# Substitutions in a minibinder against a grapevine ubiquitin-like protease family protein

Target, a ubiquitin-like protease family profile domain-containing protein from Vitis (possibly a single domain of it): MFVRDVFNIDNPHVILPNVEDSHSLSTLESLVVAYVFDVSLDKSELLVNFQYEHANRADFLTLGPRQELLDVIINVFACKLNNFENKFKGIWPTRCYLPTTFAQIILHGGRKLATATKMFTHIIKHMDEMNDCDKLYIPMHDACSDHWYLCVINLHQRIIHILDSLPSIERDDMRTSSVRTMVEECAHFFNLNGHLKNLSSVPIERPTWVDVQANGWDCGVHVINHMRRSDFMDSSSTPSHWDSTAIRHKLAIELLLDDENSEKAIILDKVQNHAKIKRRRV

Starting design, a 64-residue minibinder: NKERRKKLMKELNDLKDHKEWVKKMIKKHKGNSLEPMWKRHYQDVKRLIKETKQEIKDVDEEDS

Co-folded model of the target and the binder:
């Protein structure tokens, strides 16, 4: 049988072609969206539970249209991506994704090593067990402008990228300085086979392909999009059509339907029951 | 067990100091978008303190 989508067997991060309209929702996906974003339902209901990160409906409501993301959504997505990368540990170079609190604690002077080790035990252990990590993803927050952006340390290429969907003449120097500080601090926490040595001289660049957000609420969504971006797409000039609501719905669906989500089966039953109740009311 | 207990006590004291620092960060960010993040972190630190106290208690019971 011929598979029309070609996988890059050297790098799994460049495979994920979609031959279907990515803006269309299946019937199941539409029912999931209707259930997740129903504000009449219990906001404390746990919707996603990964081993080290979880999110309830109140958290997911920040994926609704025109909402600023709560950091919890970025964290559960990072956890999902780390779970995926764990499948390739010891086989080929992996990506590692840090939680949002890591940079905030480190940059604000709360980085006492013993405390940080205990708070981040699971991600530190995960990172130290990697034989060959290629990229380290660090969500960054500029409190002055209330803005999410992303630091990517390219360990093999020896370059640091700032992926910022809302560059600012007033803030860019401070954001670059924060990234430099954060990169230098990473060597205190991680070994990564010595790849974190001598990062103080590694250049920091802002790639020109980064889409600029057109609104004030999508920066967290851009961070998630950059974290899951294929390596081959980094060199593409393919026009992107930014449909904020559609992207946000797809992100919620991806999280809820992830096979590592321990709540998946229970929530899918509730989604079906919710759909039956809604049809009776029509 | 003495060395393990001494390490746990140091970690506990560091966590207690960190807890107080996080309280200051909650006050600093009152009313802005980071306040919920710092409040959640405060609860996480409280949980870690509780867990560390239990580890110390377990070490003490093993020595008895």
């Amino acid at each position: 049988m011929f598979v029309r989508d070609v996988f890059n067997i050297d790098n799994p991060h460049v495979i994920l072609p979609n031959v279907e309209d990515s803006h269309s929702l299946s019937t199941l996906e539409s029912l999931v969206v209707a259930y997740v974003f129903d504000v009449s339902l219990d906001k404390s209901e746990l919707l996603v539970n990964f081993q080290y990160e979880h999110a309830n409906r109140a958290d997911f409501l920040t994926l609704g249209p025109r909402q600023e993301l709560l950091d919890v959504i970025i964290n559960v997505f990072a956890c999902k991506l780390n779970n995926f990368e764990n499948k390739f540990k010891g086989i080929w170079p992996t990506r590692c994704y840090l939680p949002t609190t890591f940079a905030q604690i480190i940059l604000h002077g709360g980085r006492k090593l013993a405390t940080a080790t205990k708070m981040f035990t699971h991600i530190i252990k995960h990172m130290d067990e990697m034989n060959d990590c290629d990229k380290l993803y660090i969500p960054m927050h500029d409190a002055c402008s209330d803005h999410w952006y992303l630091c990517v340390i390219n360990l093999h290429q020896r370059i640091i990228h700032i992926l910022d969907s809302l560059p600012s003449i007033e803030r860019d120097d401070m954001r670059t300085s924060s990234v430099r500080t954060m990169v230098e601090e990473c060597a205190h926490f991680f070994n990564l086979n010595g790849h974190l040595k001598n990062l103080s001289s590694v250049p920091i660049e802002r790639p020109t392909w980064v889409d600029v957000q057109a609104n004030g609420w999508d920066c967290g969504v851009h961070v998630i999009n950059h974290m899951r971006r294929s390596d081959f797409m980094d060199s593409s000039s393919t026009p992107s059509h930014w449909d904020s609501t559609a992207i946000r719905h797809k992100l919620a669906i991806e999280l809820l339907l992830d096979d590592e989500n321990s709540e998946k089966a229970i929530i899918l039953d509730k989604v079906q029951n919710h759909a039956k109740i809604k049809r009776r009311r029509v | 067990n003495k060395e393990r207990r001494k390490k746990l006590m140091k970690e506990l004291n560091d966590l207690k100091d960190h807890k107080e620092w996080v309280k200051k960060m909650i006050k600093k960010h009152k009313g802005n978008s980071l306040e919920p993040m710092w409040k959640r972190h405060y609860q996480d630190v409280k949980r870690l303190i509780k867990e560390t106290k239990q580890e110390i208690k377990d070490v003490d019971e093993e020595d008895s």

The site comprised helical target residues around Asp71, Gln104 and Lys118, together with a patch around His141, Asp146 and Trp148. The binder met it with two helices and their connecting loop. All structures and binding effects described here were inferred by computation, not observed.

## His29Ser/Pro36Ala

His29Ser/Pro36Ala underperformed the starting design in silico. Ser29 lost the histidine's faint contact with target Ala143, while Ala36, like the proline, only grazed target Leu70. Binder Arg40 exchanged its salt bridge with target Asp71 for one with target Asp59. Smaller side chains apparently offered little at these marginal positions.

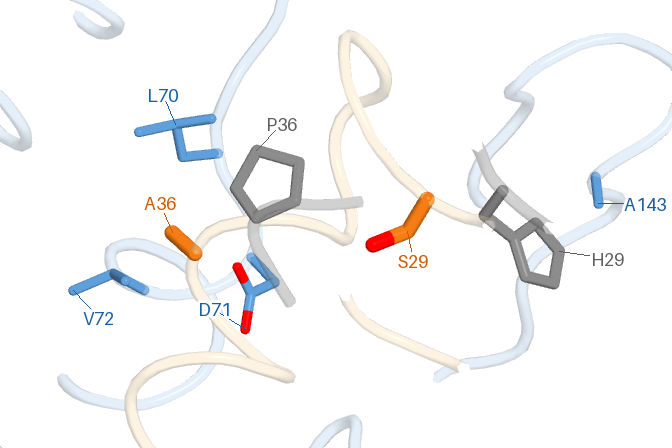
Pro36Ala and His29Ser beside target Leu70, Asp71, Val72 and Ala143, with old side chains gray, new ones orange and target residues blue. These views use one predicted model apiece and draw its polar contacts as dashes; a bond that most other predictions lack is treated as absent in the text.

## Asp14Glu/Leu34Val

Asp14Glu/Leu34Val was predicted to bind more tightly and became the best design so far. Asp14 had formed a backbone hydrogen bond with target Thr115, whereas the longer Glu14 lay against target Ala114 and hydrogen-bonded to its backbone. Val34 kept the leucine's contact with target His141 and added Trp148. Either better polar reach or added packing could explain the gain.

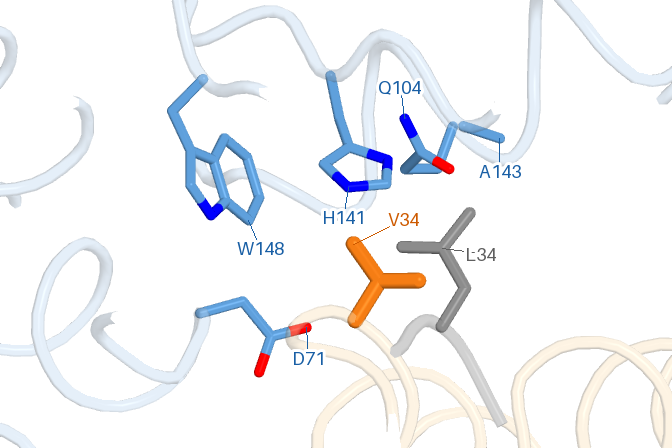
Leu34Val with target Gln104, His141 and Trp148.

## Leu15Phe/His29Tyr

The Leu15Phe/His29Tyr mutant underperformed the best design so far in silico. Phe15 added target Lys118 to the leucine's contact with Thr115, and Tyr29 rested on target Ala143 and hydrogen-bonded to His108. However, binder Glu11 lost its salt bridge with target Lys118, and Glu14 its packing against target Ala114. In this background, the rings may have gained contacts at their neighbors' expense.

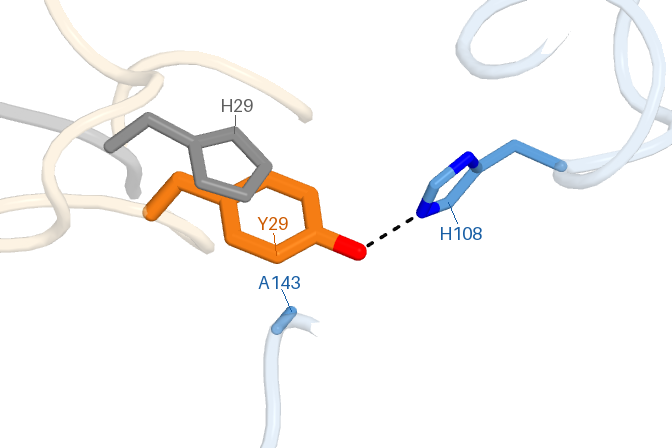
His29Tyr with target His108 and Ala143.

## Pro36Ala/Met37Leu

Weaker binding was predicted for Pro36Ala/Met37Leu. Pro36 had by now settled against target Leu70 and Val72, which alanine merely brushed. Leu37 retained contacts with target Asp71 and Thr101 but traded Val72 and Asn75 for Thr100 and Gln104. The loss of the proline's nonpolar ring was a plausible cause, although branched leucine may also have fitted less well than flexible methionine.

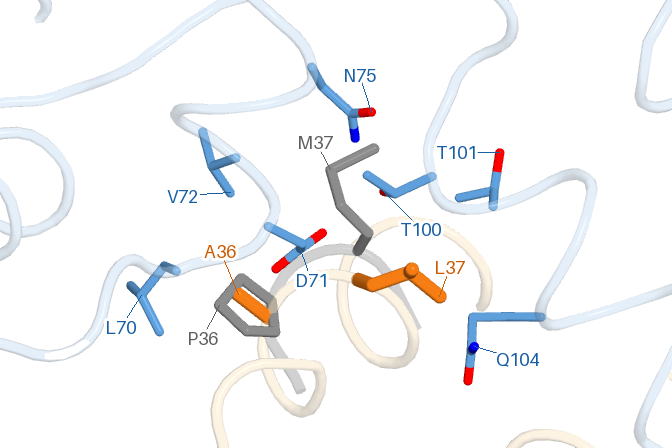
Met37Leu and Pro36Ala with target Leu70, Asp71, Val72, Asn75, Thr100, Thr101 and Gln104.

## Glu11Asp/Asn32Arg/Val34Leu

Glu11Asp/Asn32Arg/Val34Leu performed about as well in silico as the best design so far and was not retained. Asp11 preserved the salt bridge with target Lys118, Arg32 hydrogen-bonded to the backbone of target Ala143, and Leu34 additionally reached target Gln104. The binder also shifted, separating its His18 from target Met119 and its Met25 from target His108. Gains and losses seemed to cancel.

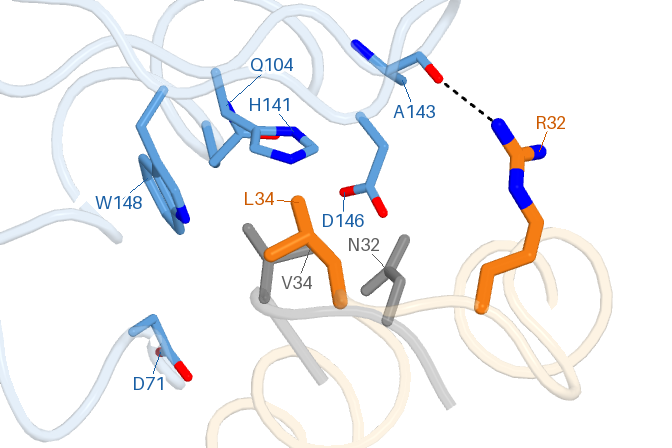
Val34Leu and Asn32Arg with target Gln104, His141, Ala143, Asp146 and Trp148.

## Glu14Ala/Leu48Val

Glu14Ala/Leu48Val was predicted to bind more weakly. Alanine, lacking a carboxylate, gave up the hydrogen bond and packing at target Ala114 and scarcely reached Thr115. Val48 still met target Lys118 and Met119, as leucine had. The contacts therefore pointed toward position 14, though neither substitution was tested alone.

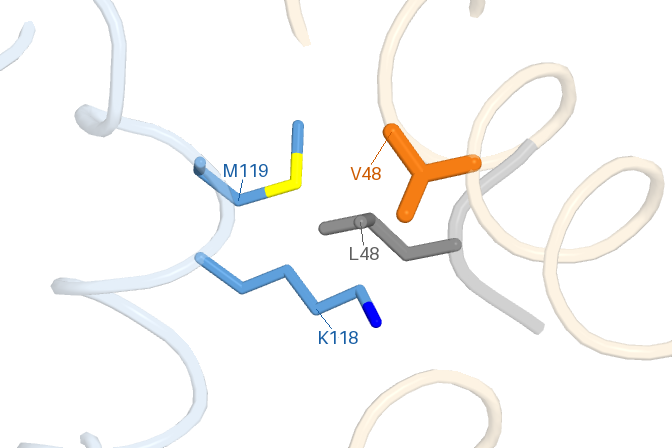
Leu48Val with target Lys118 and Met119.

## Glu14Gln/Val34Tyr

In silico, Glu14Gln/Val34Tyr underperformed by a wide margin. It could not be placed reliably on the target, so no new contacts could be read. Glutamine removed the charge from the side chain bonded to the backbone of target Ala114, and tyrosine may have been too bulky for valine's place against target His141 and Trp148.

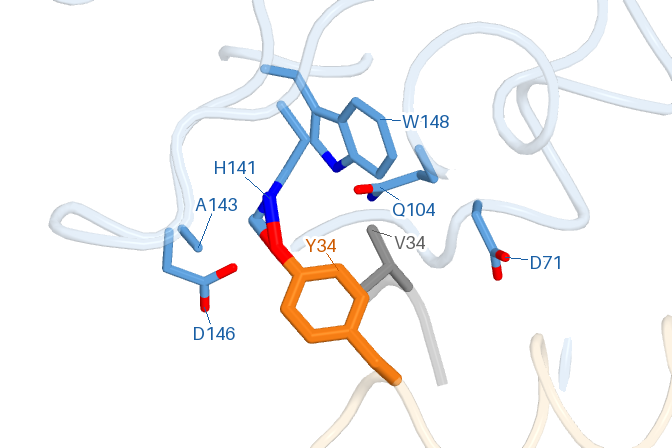
Val34Tyr with target Gln104, His141, Asp146 and Trp148.

## Glu14Asp/His18Asn

Glu14Asp/His18Asn was predicted to bind far more weakly, and its binding mode was uncertain. Glu14 had engaged target Ala114, and His18 had lain against target Leu113 and Met119. Because the starting design had accommodated Asp14, suspicion fell more on the smaller Asn18, which lacked a ring to cover those nonpolar side chains.

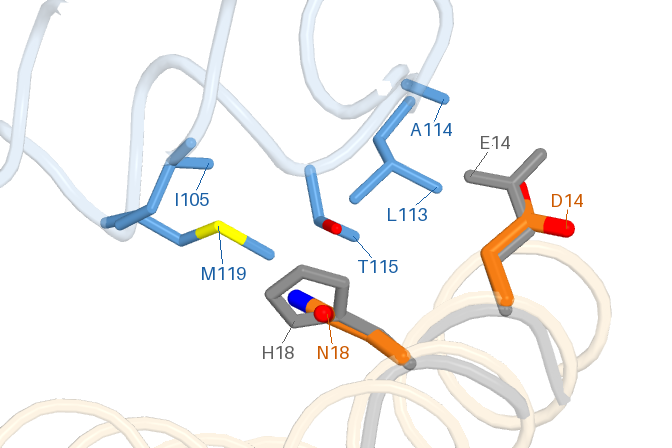
The Glu14Asp/His18Asn mutant superposed on the earlier design's pose, with target Ile105, Leu113, Ala114, Thr115 and Met119.

## His18Thr/Met25Leu

His18Thr/Met25Leu also underperformed in silico. The short Thr18 only skimmed target Leu113 and Met119, where histidine had packed, and binder His41 lost contact with target Ile105. Leu25 met target His108 as methionine had. Together with the asparagine mutant, this suggested that position 18 needed histidine's size.

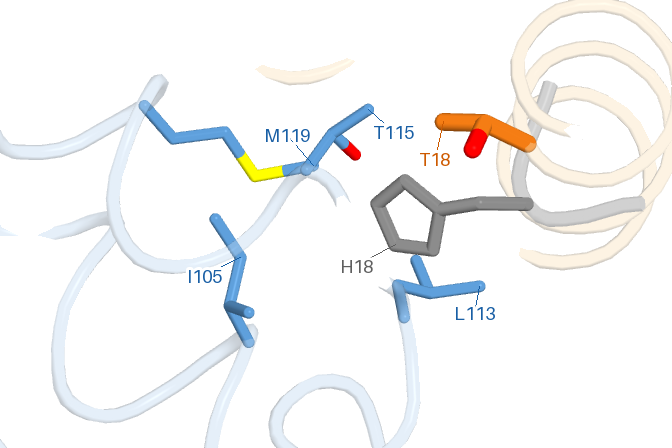
His18Thr with target Ile105, Leu113, Thr115 and Met119.

## Glu11Asp/His29Tyr/Trp38Tyr

Tighter binding was predicted for Glu11Asp/His29Tyr/Trp38Tyr, which became the best design so far. Asp11 kept the salt bridge with target Lys118 and lay against Ala114. Tyr29 packed against target Ala143, which histidine had hardly reached. Tyr38 gave up the tryptophan's contact with target Ile105 but hydrogen-bonded to Gln104, a natural partner for its hydroxyl.

The binder shifted, drawing its His18 away from target Leu113 and Met119, while its Glu14 gained contact with target Lys112 and hydrogen bonds to Thr115. Asp11 and Tyr29 had each appeared in mutants that brought no gain, so Tyr38 or the combination may have been responsible.

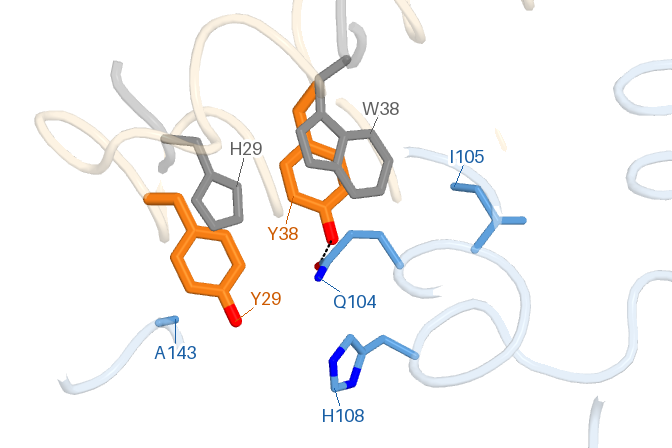
Trp38Tyr and His29Tyr with target Gln104, Ile105, His108 and Ala143.

## Glu14Gln/Met37Phe

The Glu14Gln/Met37Phe mutant fell far behind in silico and yielded no dependable placement. Glu14 had hydrogen-bonded to target Ala114 and Thr115, while Met37 had fitted among target Asp71, Thr100, Thr101 and Gln104. A rigid ring may have crowded that space. Both Gln14 mutants had now suffered large predicted losses, hinting that the carboxylate mattered, but each also carried a new aromatic residue.

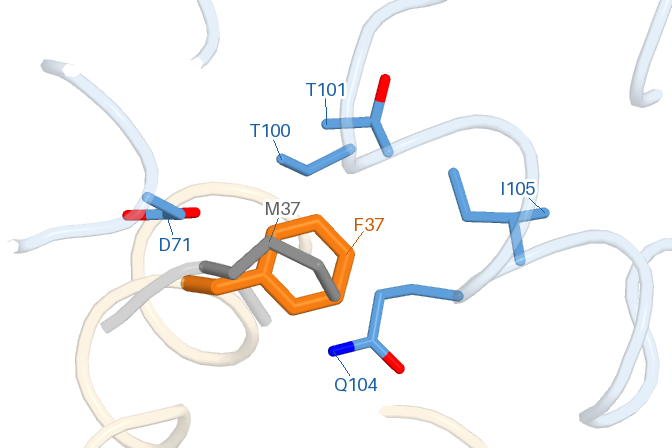
Met37Phe with target Asp71, Thr100, Thr101, Gln104 and Ile105.

## Leu15Phe/Val34Leu

Leu15Phe/Val34Leu outperformed the best design so far in silico and replaced it. Phe15 extended the leucine's contacts with target Thr115 and Lys118 to Ala114, and the restored Leu34 added target Gln104 to His141 and Trp148. Binder Asp11 lost its salt bridge with target Lys118, for which broader packing presumably compensated. Phe15 and Tyr29 had underperformed together earlier, so their value appeared to depend on the surrounding residues.

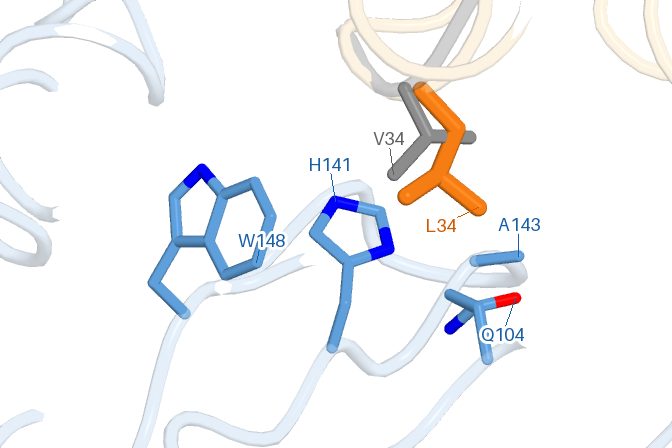
Val34Leu with target Gln104, His141, Ala143 and Trp148.

## Phe15Ser/Asp44Gly

Predicted binding weakened with Phe15Ser/Asp44Gly. Ser15 hydrogen-bonded to target Thr115 but abandoned the ring's packing across Ala114, Thr115 and Lys118. Gly44 largely lost the aspartate's contact with target Met119, and glycine also tends to destabilize helices. Binder Asp11 regained its salt bridge with target Lys118, but polar gains apparently did not replace the lost packing.

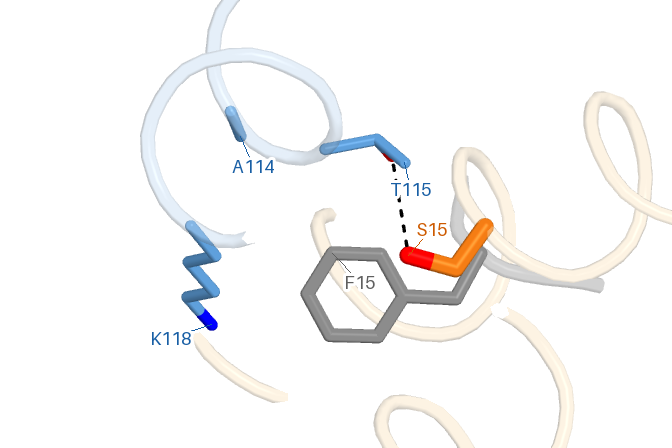
Phe15Ser with target Ala114, Thr115 and Lys118.

## Phe15Leu/Ser33His/Arg40Val

Phe15Leu/Ser33His/Arg40Val was predicted to bind much more weakly, and its position on the target was unresolved. Ser33 had hydrogen-bonded to target His141 and Asp146, where a histidine may not have fitted. Valine could not reproduce the salt bridge from binder Arg40 to target Asp71. Since earlier designs had accommodated Leu15, the other two substitutions were the likelier causes.

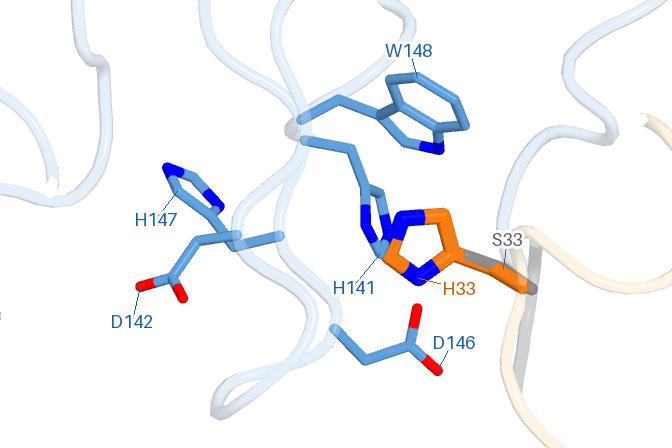
Ser33His, with the mutant superposed on the earlier design's pose, beside target His141, Asp142, Asp146, His147 and Trp148.

## The resulting design and the target's preferences

The best design overall was the Leu15Phe/Val34Leu mutant: NKERRKKLMKDLNEFKDHKEWVKKMIKKYKGNSLEPMYKRHYQDVKRLIKETKQEIKDVDEEDS

It differed from the start by Glu11Asp/Asp14Glu/Leu15Phe/His29Tyr/Trp38Tyr, position 34 having returned to leucine. It far outperformed the starting design in silico, and its interface was predicted with confidence.

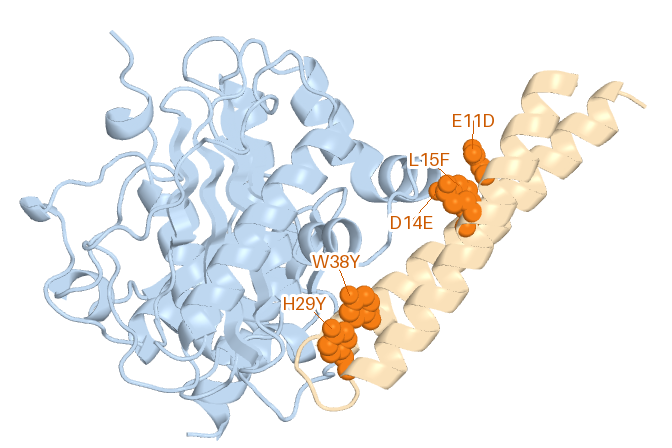
The whole final complex, with the target pale blue, the binder pale orange and side chains that differ from the start as orange spheres.

With every substitution tested in combination, the preferences remained inferences. On the binder's first helix, the predictions favored glutamate at 14 to hydrogen-bond with target Ala114 and Thr115, a large nonpolar residue at 15 against target Thr115 and Lys118, and histidine at 18. In the final background, tyrosine suited position 29 beside target Ala143. In the loop, the small, polar Ser33 suited target His141 and Asp146.

On the second helix, the predictions favored leucine or valine at 34 against target His141 and Trp148, proline at 36 against target Leu70, and flexible methionine at 37. Tyr38 supplied a hydrogen bond to target Gln104 and Arg40 a salt bridge to target Asp71, while binder His41, Asp44, Val45 and Leu48 covered target Met119.

The predictions argued against removing the charge at 14, shrinking 18, placing rings at 33, 34 or 37, removing the charge at 40, and stripping packing from 15, 36 or 44.